# Side-chain replacements in a minibinder against a HIT domain protein

The target was a histidine triad (HIT) domain-containing protein from Pseudomonadota. The site was an extended stretch near the start of its chain, against which a 70-residue minibinder lay, pairing backbone to backbone. All structures and binding outcomes here were computed, not measured.

Target sequence: MARPPPTSRPLYRRPRAEWQARLAPAFDSSSSAAMTDSFTLDPRLAADGPALGDLPLCHLRLVEDARFPWVVMIPRRAARVEIIDLAPQDRATLMEEIATVSSALKSVSGAQKLNVAALGNMVPQLHVHIVGRTAGDAAWPGPVFGAGTRMPYGEDARSAFVSRLKASLRLP

Starting binder: MIYRVRREEIRRERSRVNPGYLILVAPAVDEDGRRYTLTLSGPEEDPPVDLDAPDPYETFDLPDDAVEGR

Every replacement was made in the binder. Each trial was built on and compared with the baseline, the best design up to that point.

## 1. p.Arg16Ala + p.Pro43Tyr + p.Asp61Glu

Binder Arg16 had no steady contact, while binder Pro43 lay against target Glu18 and Trp19. Binder Asp61 touched target Tyr12, paired with the Arg13 backbone and formed a salt bridge with Arg14.

The replacements were predicted to leave the binder holding about as tightly, and the baseline stayed. The variant could not be placed reliably, so its contacts were unknown.

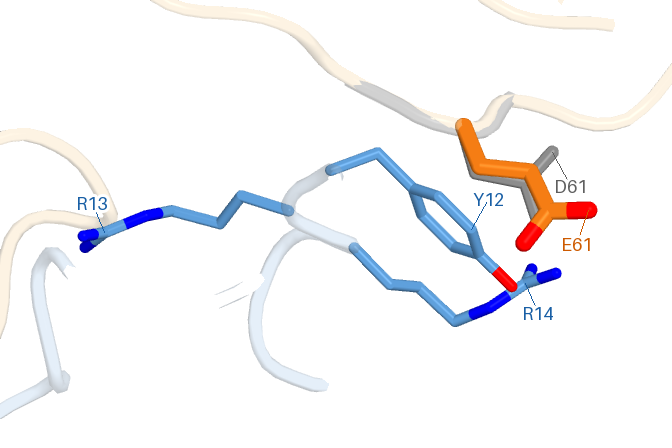
p.Asp61Glu laid onto the earlier pose near target Tyr12, Arg13 and Arg14, with the old side chain gray, the new one orange and target residues blue. Throughout, dashed lines are the polar contacts of just the one model drawn; the text follows the consensus of the predictions, so the two can differ.

## 2. p.Glu13Arg + p.Leu40Pro

Binder Glu13 had no consistent partner. Binder Leu40, in the fourth strand, rested on target Trp19 and Ala21.

For this pair, predicted binding got worse, and no dependable pose emerged. Proline lacks a backbone amide hydrogen and may have disrupted the strand that paired with the target.

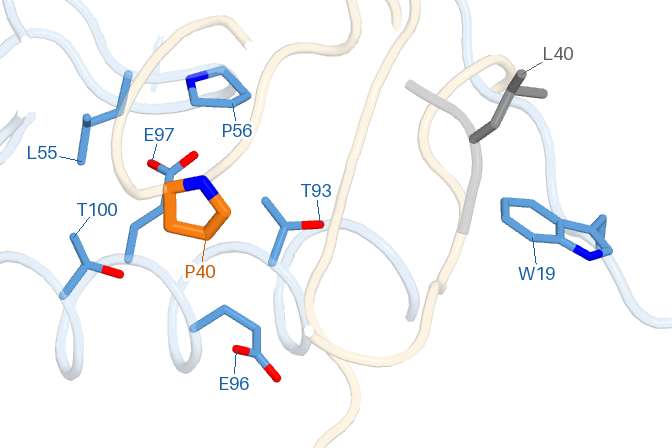
p.Leu40Pro laid onto the earlier pose, with target Trp19, Leu55 and Pro56 among the residues shown.

## 3. p.Arg16Ala + p.Thr59Ile

Binder Arg16 lacked a stable contact. Binder Thr59 touched target Tyr12 and hydrogen-bonded to the backbones of Leu11 and Arg13.

The computed call was little difference, and the baseline stayed. Isoleucine has threonine's branching without its hydroxyl, but the pose was too uncertain to show the consequences.

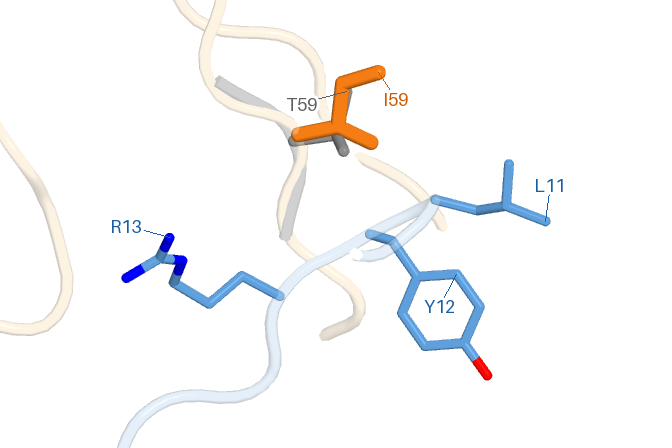
p.Thr59Ile laid onto the earlier pose beside target Leu11, Tyr12 and Arg13.

## 4. p.Arg16Ser + p.Val25Ile

Neither binder Arg16, in a loop, nor binder Val25, in the third strand, touched the target consistently.

The pair was predicted to make the binder hold more tightly and entered the baseline. The pose shifted, bringing binder Ser16 against target Met122 and binder Ile25 against target Pro43. Binder Glu13 gained a salt bridge with target Arg44, and binder Val17 reached target Asp48 and Trp70. This broader footprint probably explained the gain, though neither replacement was tested alone.

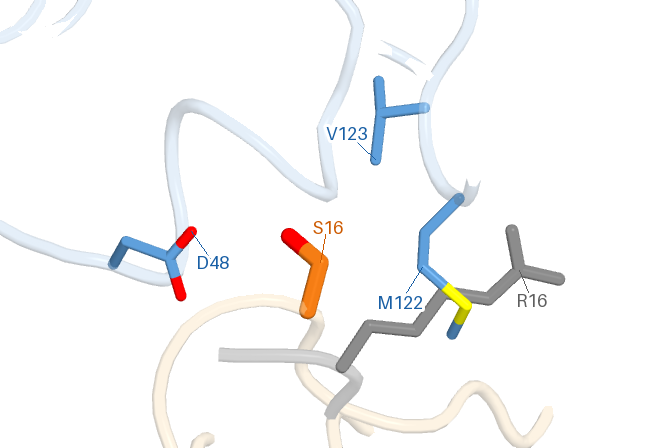
p.Arg16Ser near target Asp48, Met122 and Val123, with the old binder laid onto the new pose.

## 5. p.Val17Thr

Binder Val17 sat against target Asp48 and Trp70.

With this replacement, modelled binding worsened. Thr17 kept both contacts and added a hydrogen bond to target Asp48. In this setting, that bond may not have repaid the cost of drawing a hydroxyl out of water.

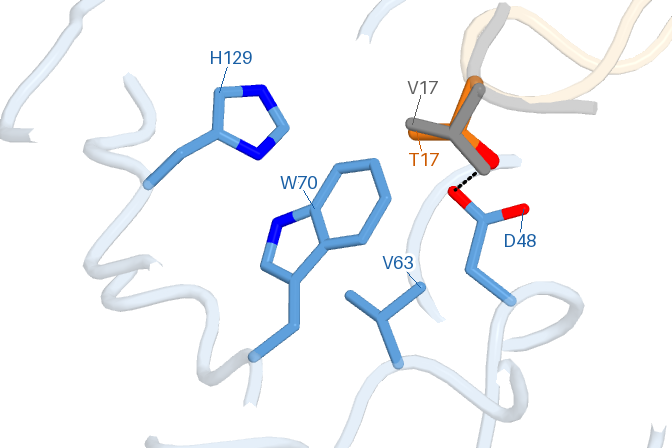
p.Val17Thr among target Asp48, Val63, Trp70 and His129.

## 6. p.Ser41Leu

Binder Ser41 paired with the backbone of target Gln20 and touched Ala47.

The predicted call was weaker binding. Leu41 kept the backbone bond but lost target Ala47 without finding another partner. Binder Asp46 also lost its salt bridge with target Arg16, and binder Ile2 left target Tyr12. The added bulk apparently unsettled the interface without compensation.

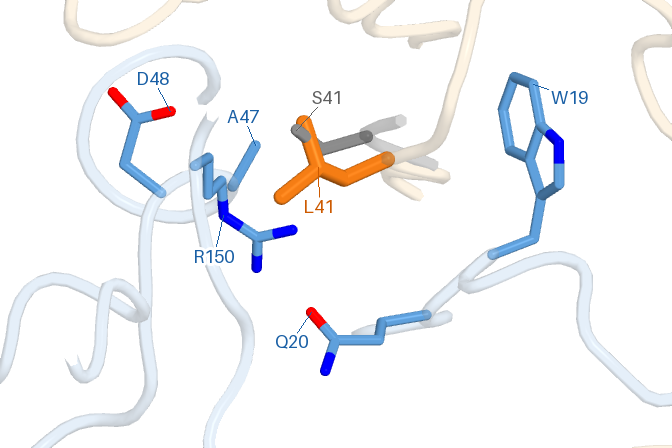
p.Ser41Leu with target Trp19, Gln20, Ala47, Asp48 and Arg150.

## 7. p.Ser16Pro + p.Leu22Ile + p.Phe60Leu

Binder Ser16, Leu22 and Phe60 touched target Met122, Trp19 and Arg13, respectively.

The set was expected to leave the binder holding less tightly. Each new residue kept its partner, and some packing was added elsewhere. However, binder Glu13 lost its salt bridge with target Arg44, binder Val17 left target Asp48, and binder Pro43 lost its hydrogen bond to target Trp19. These losses probably outweighed the additions.

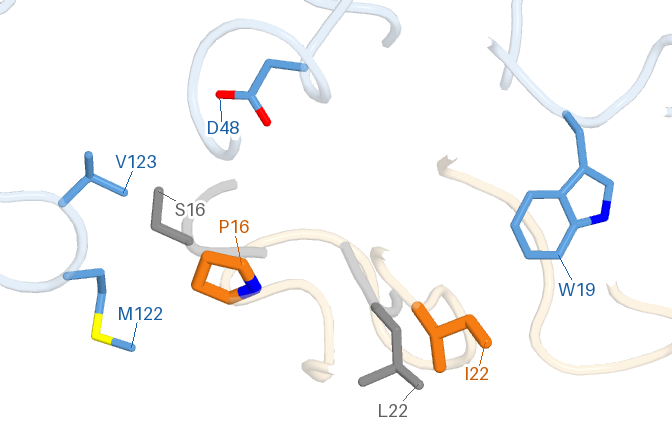
p.Ser16Pro and p.Leu22Ile with target Trp19, Asp48, Met122 and Val123.

## 8. p.Val17Thr + p.Gly20Asn + p.Thr59Glu

Binder Val17 contacted target Asp48 and Trp70, while binder Gly20 had no steady partner. Binder Thr59 touched target Tyr12 and bonded to the Leu11 and Arg13 backbones.

Here, predicted binding got better, and all three replacements were carried forward. Binder Thr17 hydrogen-bonded to target Asp48, Arg150 and the Gly146 backbone. Binder Ser15 and Asn18 gained bonds to target Arg150 and the Gly148 backbone, respectively. Binder Asn20 made no lasting contact, and binder Glu59 lacked the bond to target Leu11. The fuller polar network may explain why threonine fared differently than in trial 5, but no single replacement could be credited.

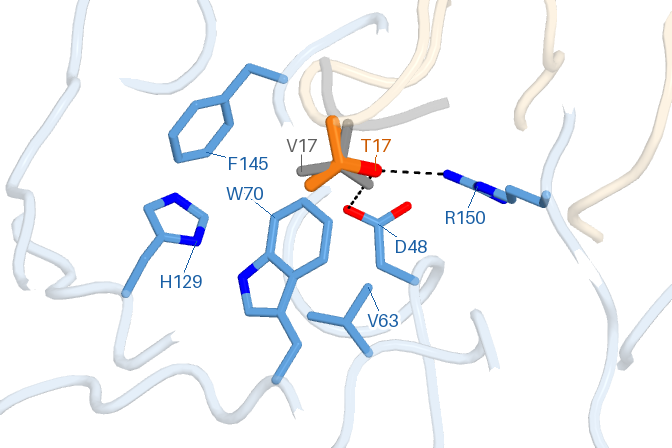
p.Val17Thr with target Asp48, Trp70, Phe145 and Arg150.

## 9. p.Tyr3Lys + p.Ile25Leu + p.Glu68Val

Binder Tyr3 covered target Leu23, and binder Ile25 met target Pro43. Binder Glu68 paired with the target Leu23 backbone and formed a salt bridge with Arg61.

The computed call was much weaker binding, with no reliable pose. Removing both an aromatic contact and a charge pair was a plausible cause.

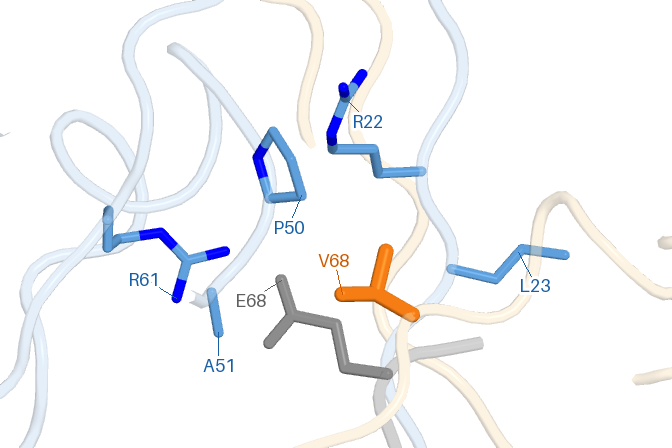
p.Glu68Val near target Arg22, Leu23 and Arg61.

## 10. p.Leu40Glu + p.Pro48Met + p.Val67Tyr

Binder Leu40 lay on target Trp19 and Ala21, and binder Val67 on target Leu23. Binder Pro48 touched target Trp19 and bonded through its backbone to Arg13.

The set was predicted to leave the binder holding far less tightly. Binder Glu40 kept the same neighbors, and binder Met48 lost the hydrogen bond. Binder Tyr67 extended to target Ala24 and Pro25, while binder Tyr36 lost its contact with that proline. Placing a carboxylate against a nonpolar patch probably contributed.

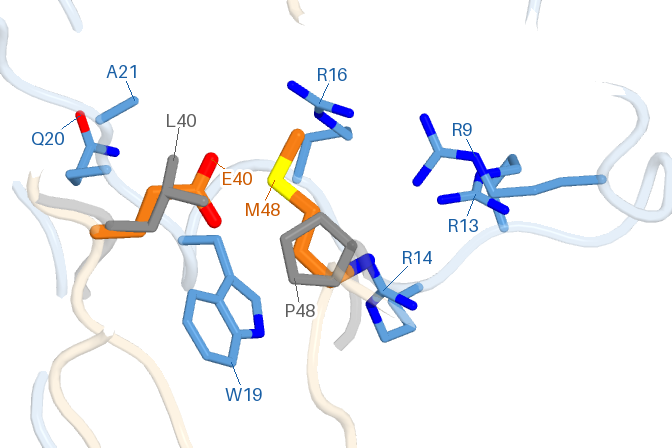
p.Pro48Met and p.Leu40Glu with target Arg13, Trp19 and Ala21.

## 11. p.Tyr21Phe

Binder Tyr21 lay against target Arg150 and hydrogen-bonded to its backbone.

As for this replacement, modelled binding got worse. Phe21 kept the packing but could not make the bond. Binder Ser15 and Thr17 also lost their bonds to target Arg150, and binder Arg7 approached the like-charged target Arg9. The tyrosine hydroxyl probably helped anchor the binder loop.

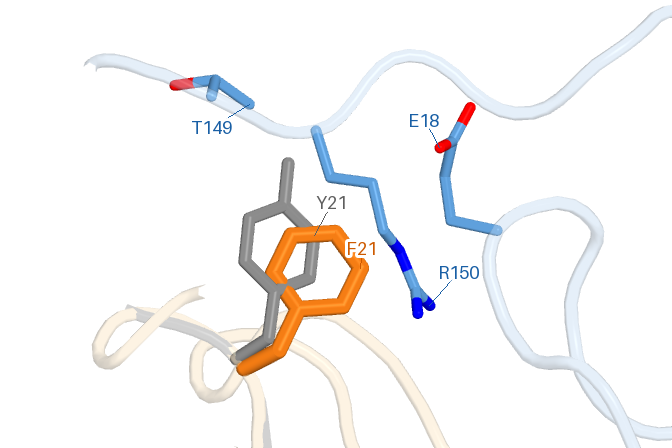
p.Tyr21Phe beside target Glu18, Thr149 and Arg150.

## 12. p.Ser41Leu

In this baseline, binder Ser41 hydrogen-bonded to target Arg150, besides touching Ala47 and pairing with Gln20.

The predicted call was tighter binding, and the replacement was kept. Leu41 retained the backbone pairing and settled against target Arg150, although binder Ser15 and Thr17 lost their bonds to that arginine. Unlike in trial 6, leucine found a packing partner, plausibly because the replacements of trial 8 had brought target Arg150 within reach.

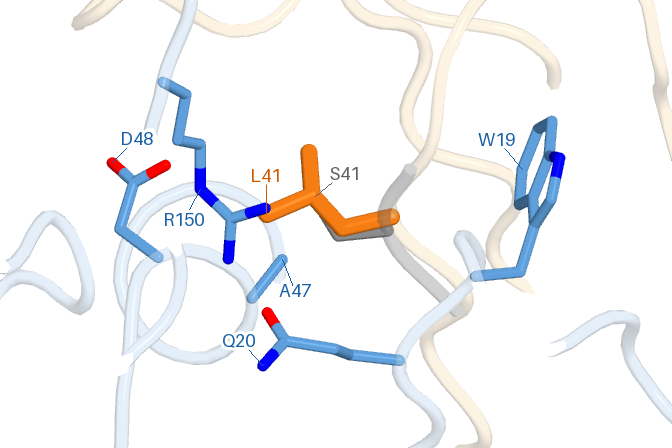
p.Ser41Leu with target Trp19, Gln20, Ala47, Asp48 and Arg150.

## 13. p.Glu13Arg + p.Leu38Phe

Binder Glu13 now formed a salt bridge with target Arg44, and binder Leu38 rested on target Leu23.

The pair was expected to leave the binder holding much more weakly, and the variant could not be placed with confidence. The charge reversal may have repelled target Arg44, or the larger ring may have crowded target Leu23.

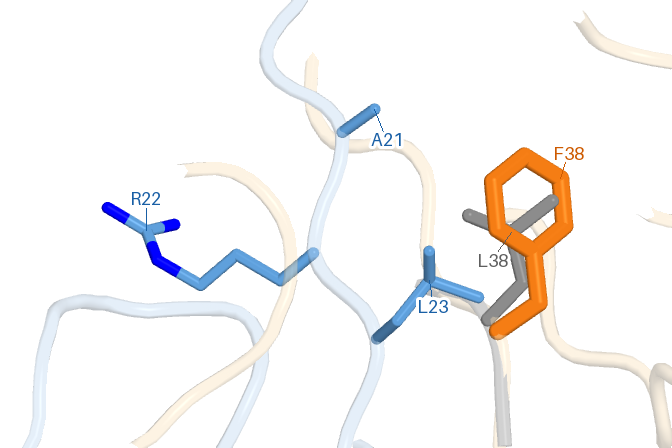
p.Leu38Phe next to target Ala21, Arg22 and Leu23.

## 14. p.Ala28Gly + p.Arg35Glu + p.Leu41Asp

Binder Ala28 grazed target Leu23, and binder Arg35 paired with the target Ala26 backbone. Binder Leu41 paired with target Gln20 and leaned on Arg150.

With these replacements, predicted binding got far worse. Both backbone pairings survived, and binder Asp41 formed salt bridges with target Arg22 and Arg150. Binder Gly28 had no steady contact, however, and binder Ser15 and Thr17 lost bonds to target Asp48 as binder Ser16 gained one. Aspartate and glycine both favor strands poorly, which may have outweighed the new charge pairs.

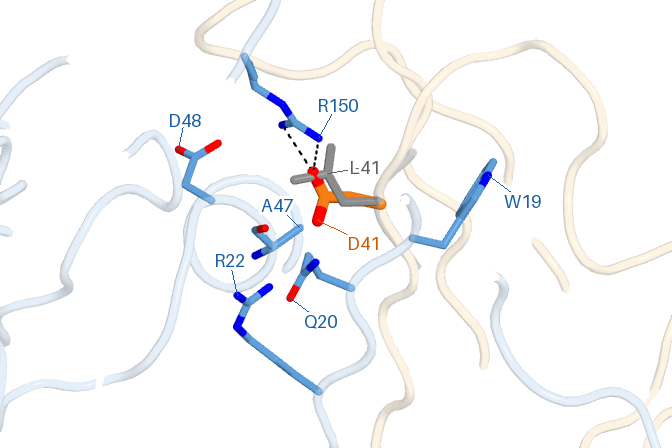
p.Leu41Asp with target Gln20, Arg22, Asp48 and Arg150.

## 15. p.Leu38Lys + p.Ala66Ile

Binder Leu38 contacted the side chain of target Leu23, while binder Ala66 bonded to its backbone.

The computed call was far weaker binding. Binder Lys38 still touched target Leu23. Binder Ile66 lost the backbone bond and met target Ala21 and Arg22, while binder Leu62 lost target Ala21. A charge in the nonpolar cluster and crowding at position 66 were both possible causes.

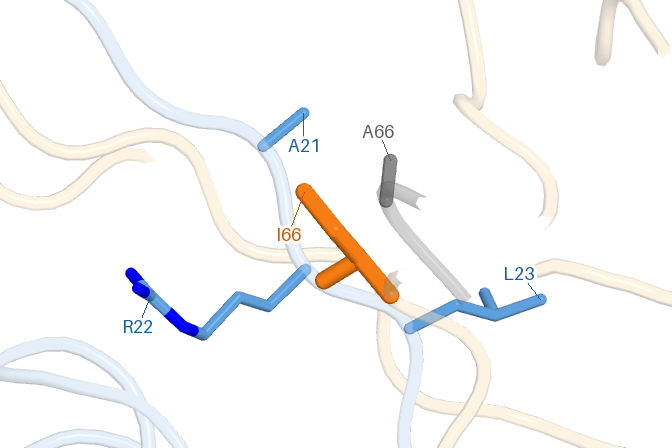
p.Ala66Ile beside target Ala21, Arg22 and Leu23.

## 16. p.Leu24Phe + p.Glu45Phe

Binder Leu24 sat against target Trp19, and binder Glu45 had no consistent contact.

The pair was predicted to make the binder hold more tightly and was adopted. Binder Phe24 stayed on target Trp19, which binder Phe45 only brushed. Binder Glu58 and Glu59 regained contacts with target Arg13. Fuller aromatic cover of the tryptophan probably helped, though the two contributions were not separated.

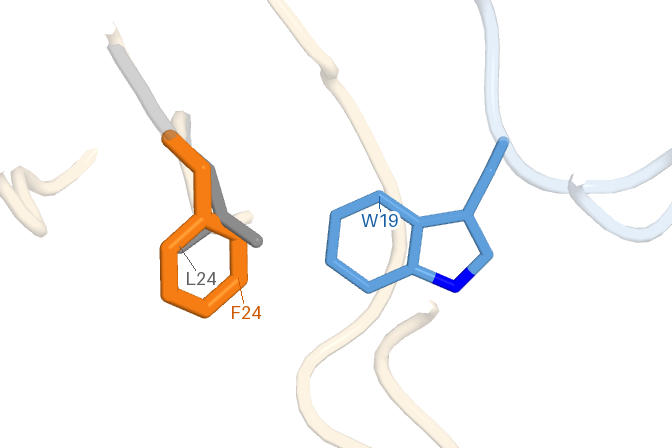
p.Leu24Phe against target Trp19.

## 17. p.Thr17Glu + p.Asn18Asp

Binder Thr17 touched target Trp70 and hydrogen-bonded to Asp48 and the Gly146 backbone. Binder Asn18 touched target Gly146 and bonded to the Gly148 backbone.

For this pair, modelled binding got much worse. Binder Glu17 left target Asp48 and Trp70, reaching Leu119 and Phe145 and bonding to His127 and His129. Binder Asp18 lost the bond to target Gly148. The new bonds probably did not offset the cost of bringing two carboxylates into the interface near the acidic target Asp48.

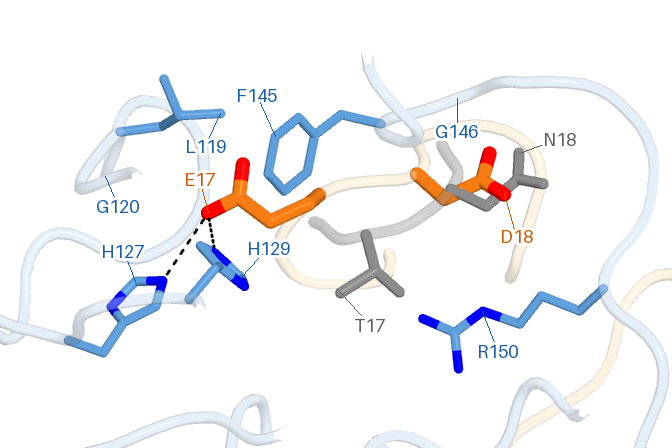
p.Thr17Glu and p.Asn18Asp with target Leu119, His127, His129, Phe145 and Gly146.

## Final design

The best design came from trial 16 and carried p.Arg16Ser + p.Val17Thr + p.Gly20Asn + p.Leu24Phe + p.Val25Ile + p.Ser41Leu + p.Glu45Phe + p.Thr59Glu. It was predicted to bind far better than the starting binder, with a confidently modelled interface.

Final binder: MIYRVRREEIRRERSSTNPNYLIFIAPAVDEDGRRYTLTLLGPEFDPPVDLDAPDPYEEFDLPDDAVEGR

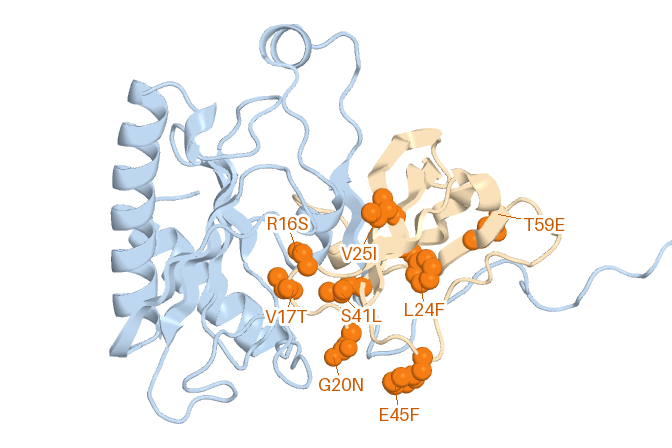
The final complex, with the target pale blue, the binder pale orange and side chains that differ from the start as orange spheres.

## What the predictions favored

The predictions favored backbone pairing of binder positions 35, 37, 39 and 41 with target Gln20 to Ala26, supported by binder positions 59 and 61 on target Arg13 and 66 and 68 on target Leu23. Nonpolar or aromatic side chains suited two patches: binder Phe24 and Leu40 on target Trp19, and binder Tyr3, Leu38 and Val67 on target Leu23. Binder Ile25 covered target Pro43, while acidic binder residues 13, 46, 58, 61 and 68 met target arginines.

In the binder loop, the preferred combination was small, neutral, polar residues at 16 to 18 with a tyrosine at 21. Threonine at 17 was favored only alongside other replacements, and leucine at 41 only when it could pack against target Arg150.

Features to avoid, mostly inferred from combined replacements, were proline in the pairing strand, charges at binder positions 38 and 40, acids at 17, 18 and 41, arginine at 13 and bulk at 66. New hydrogen bonds or salt bridges did not by themselves ensure tighter predicted binding.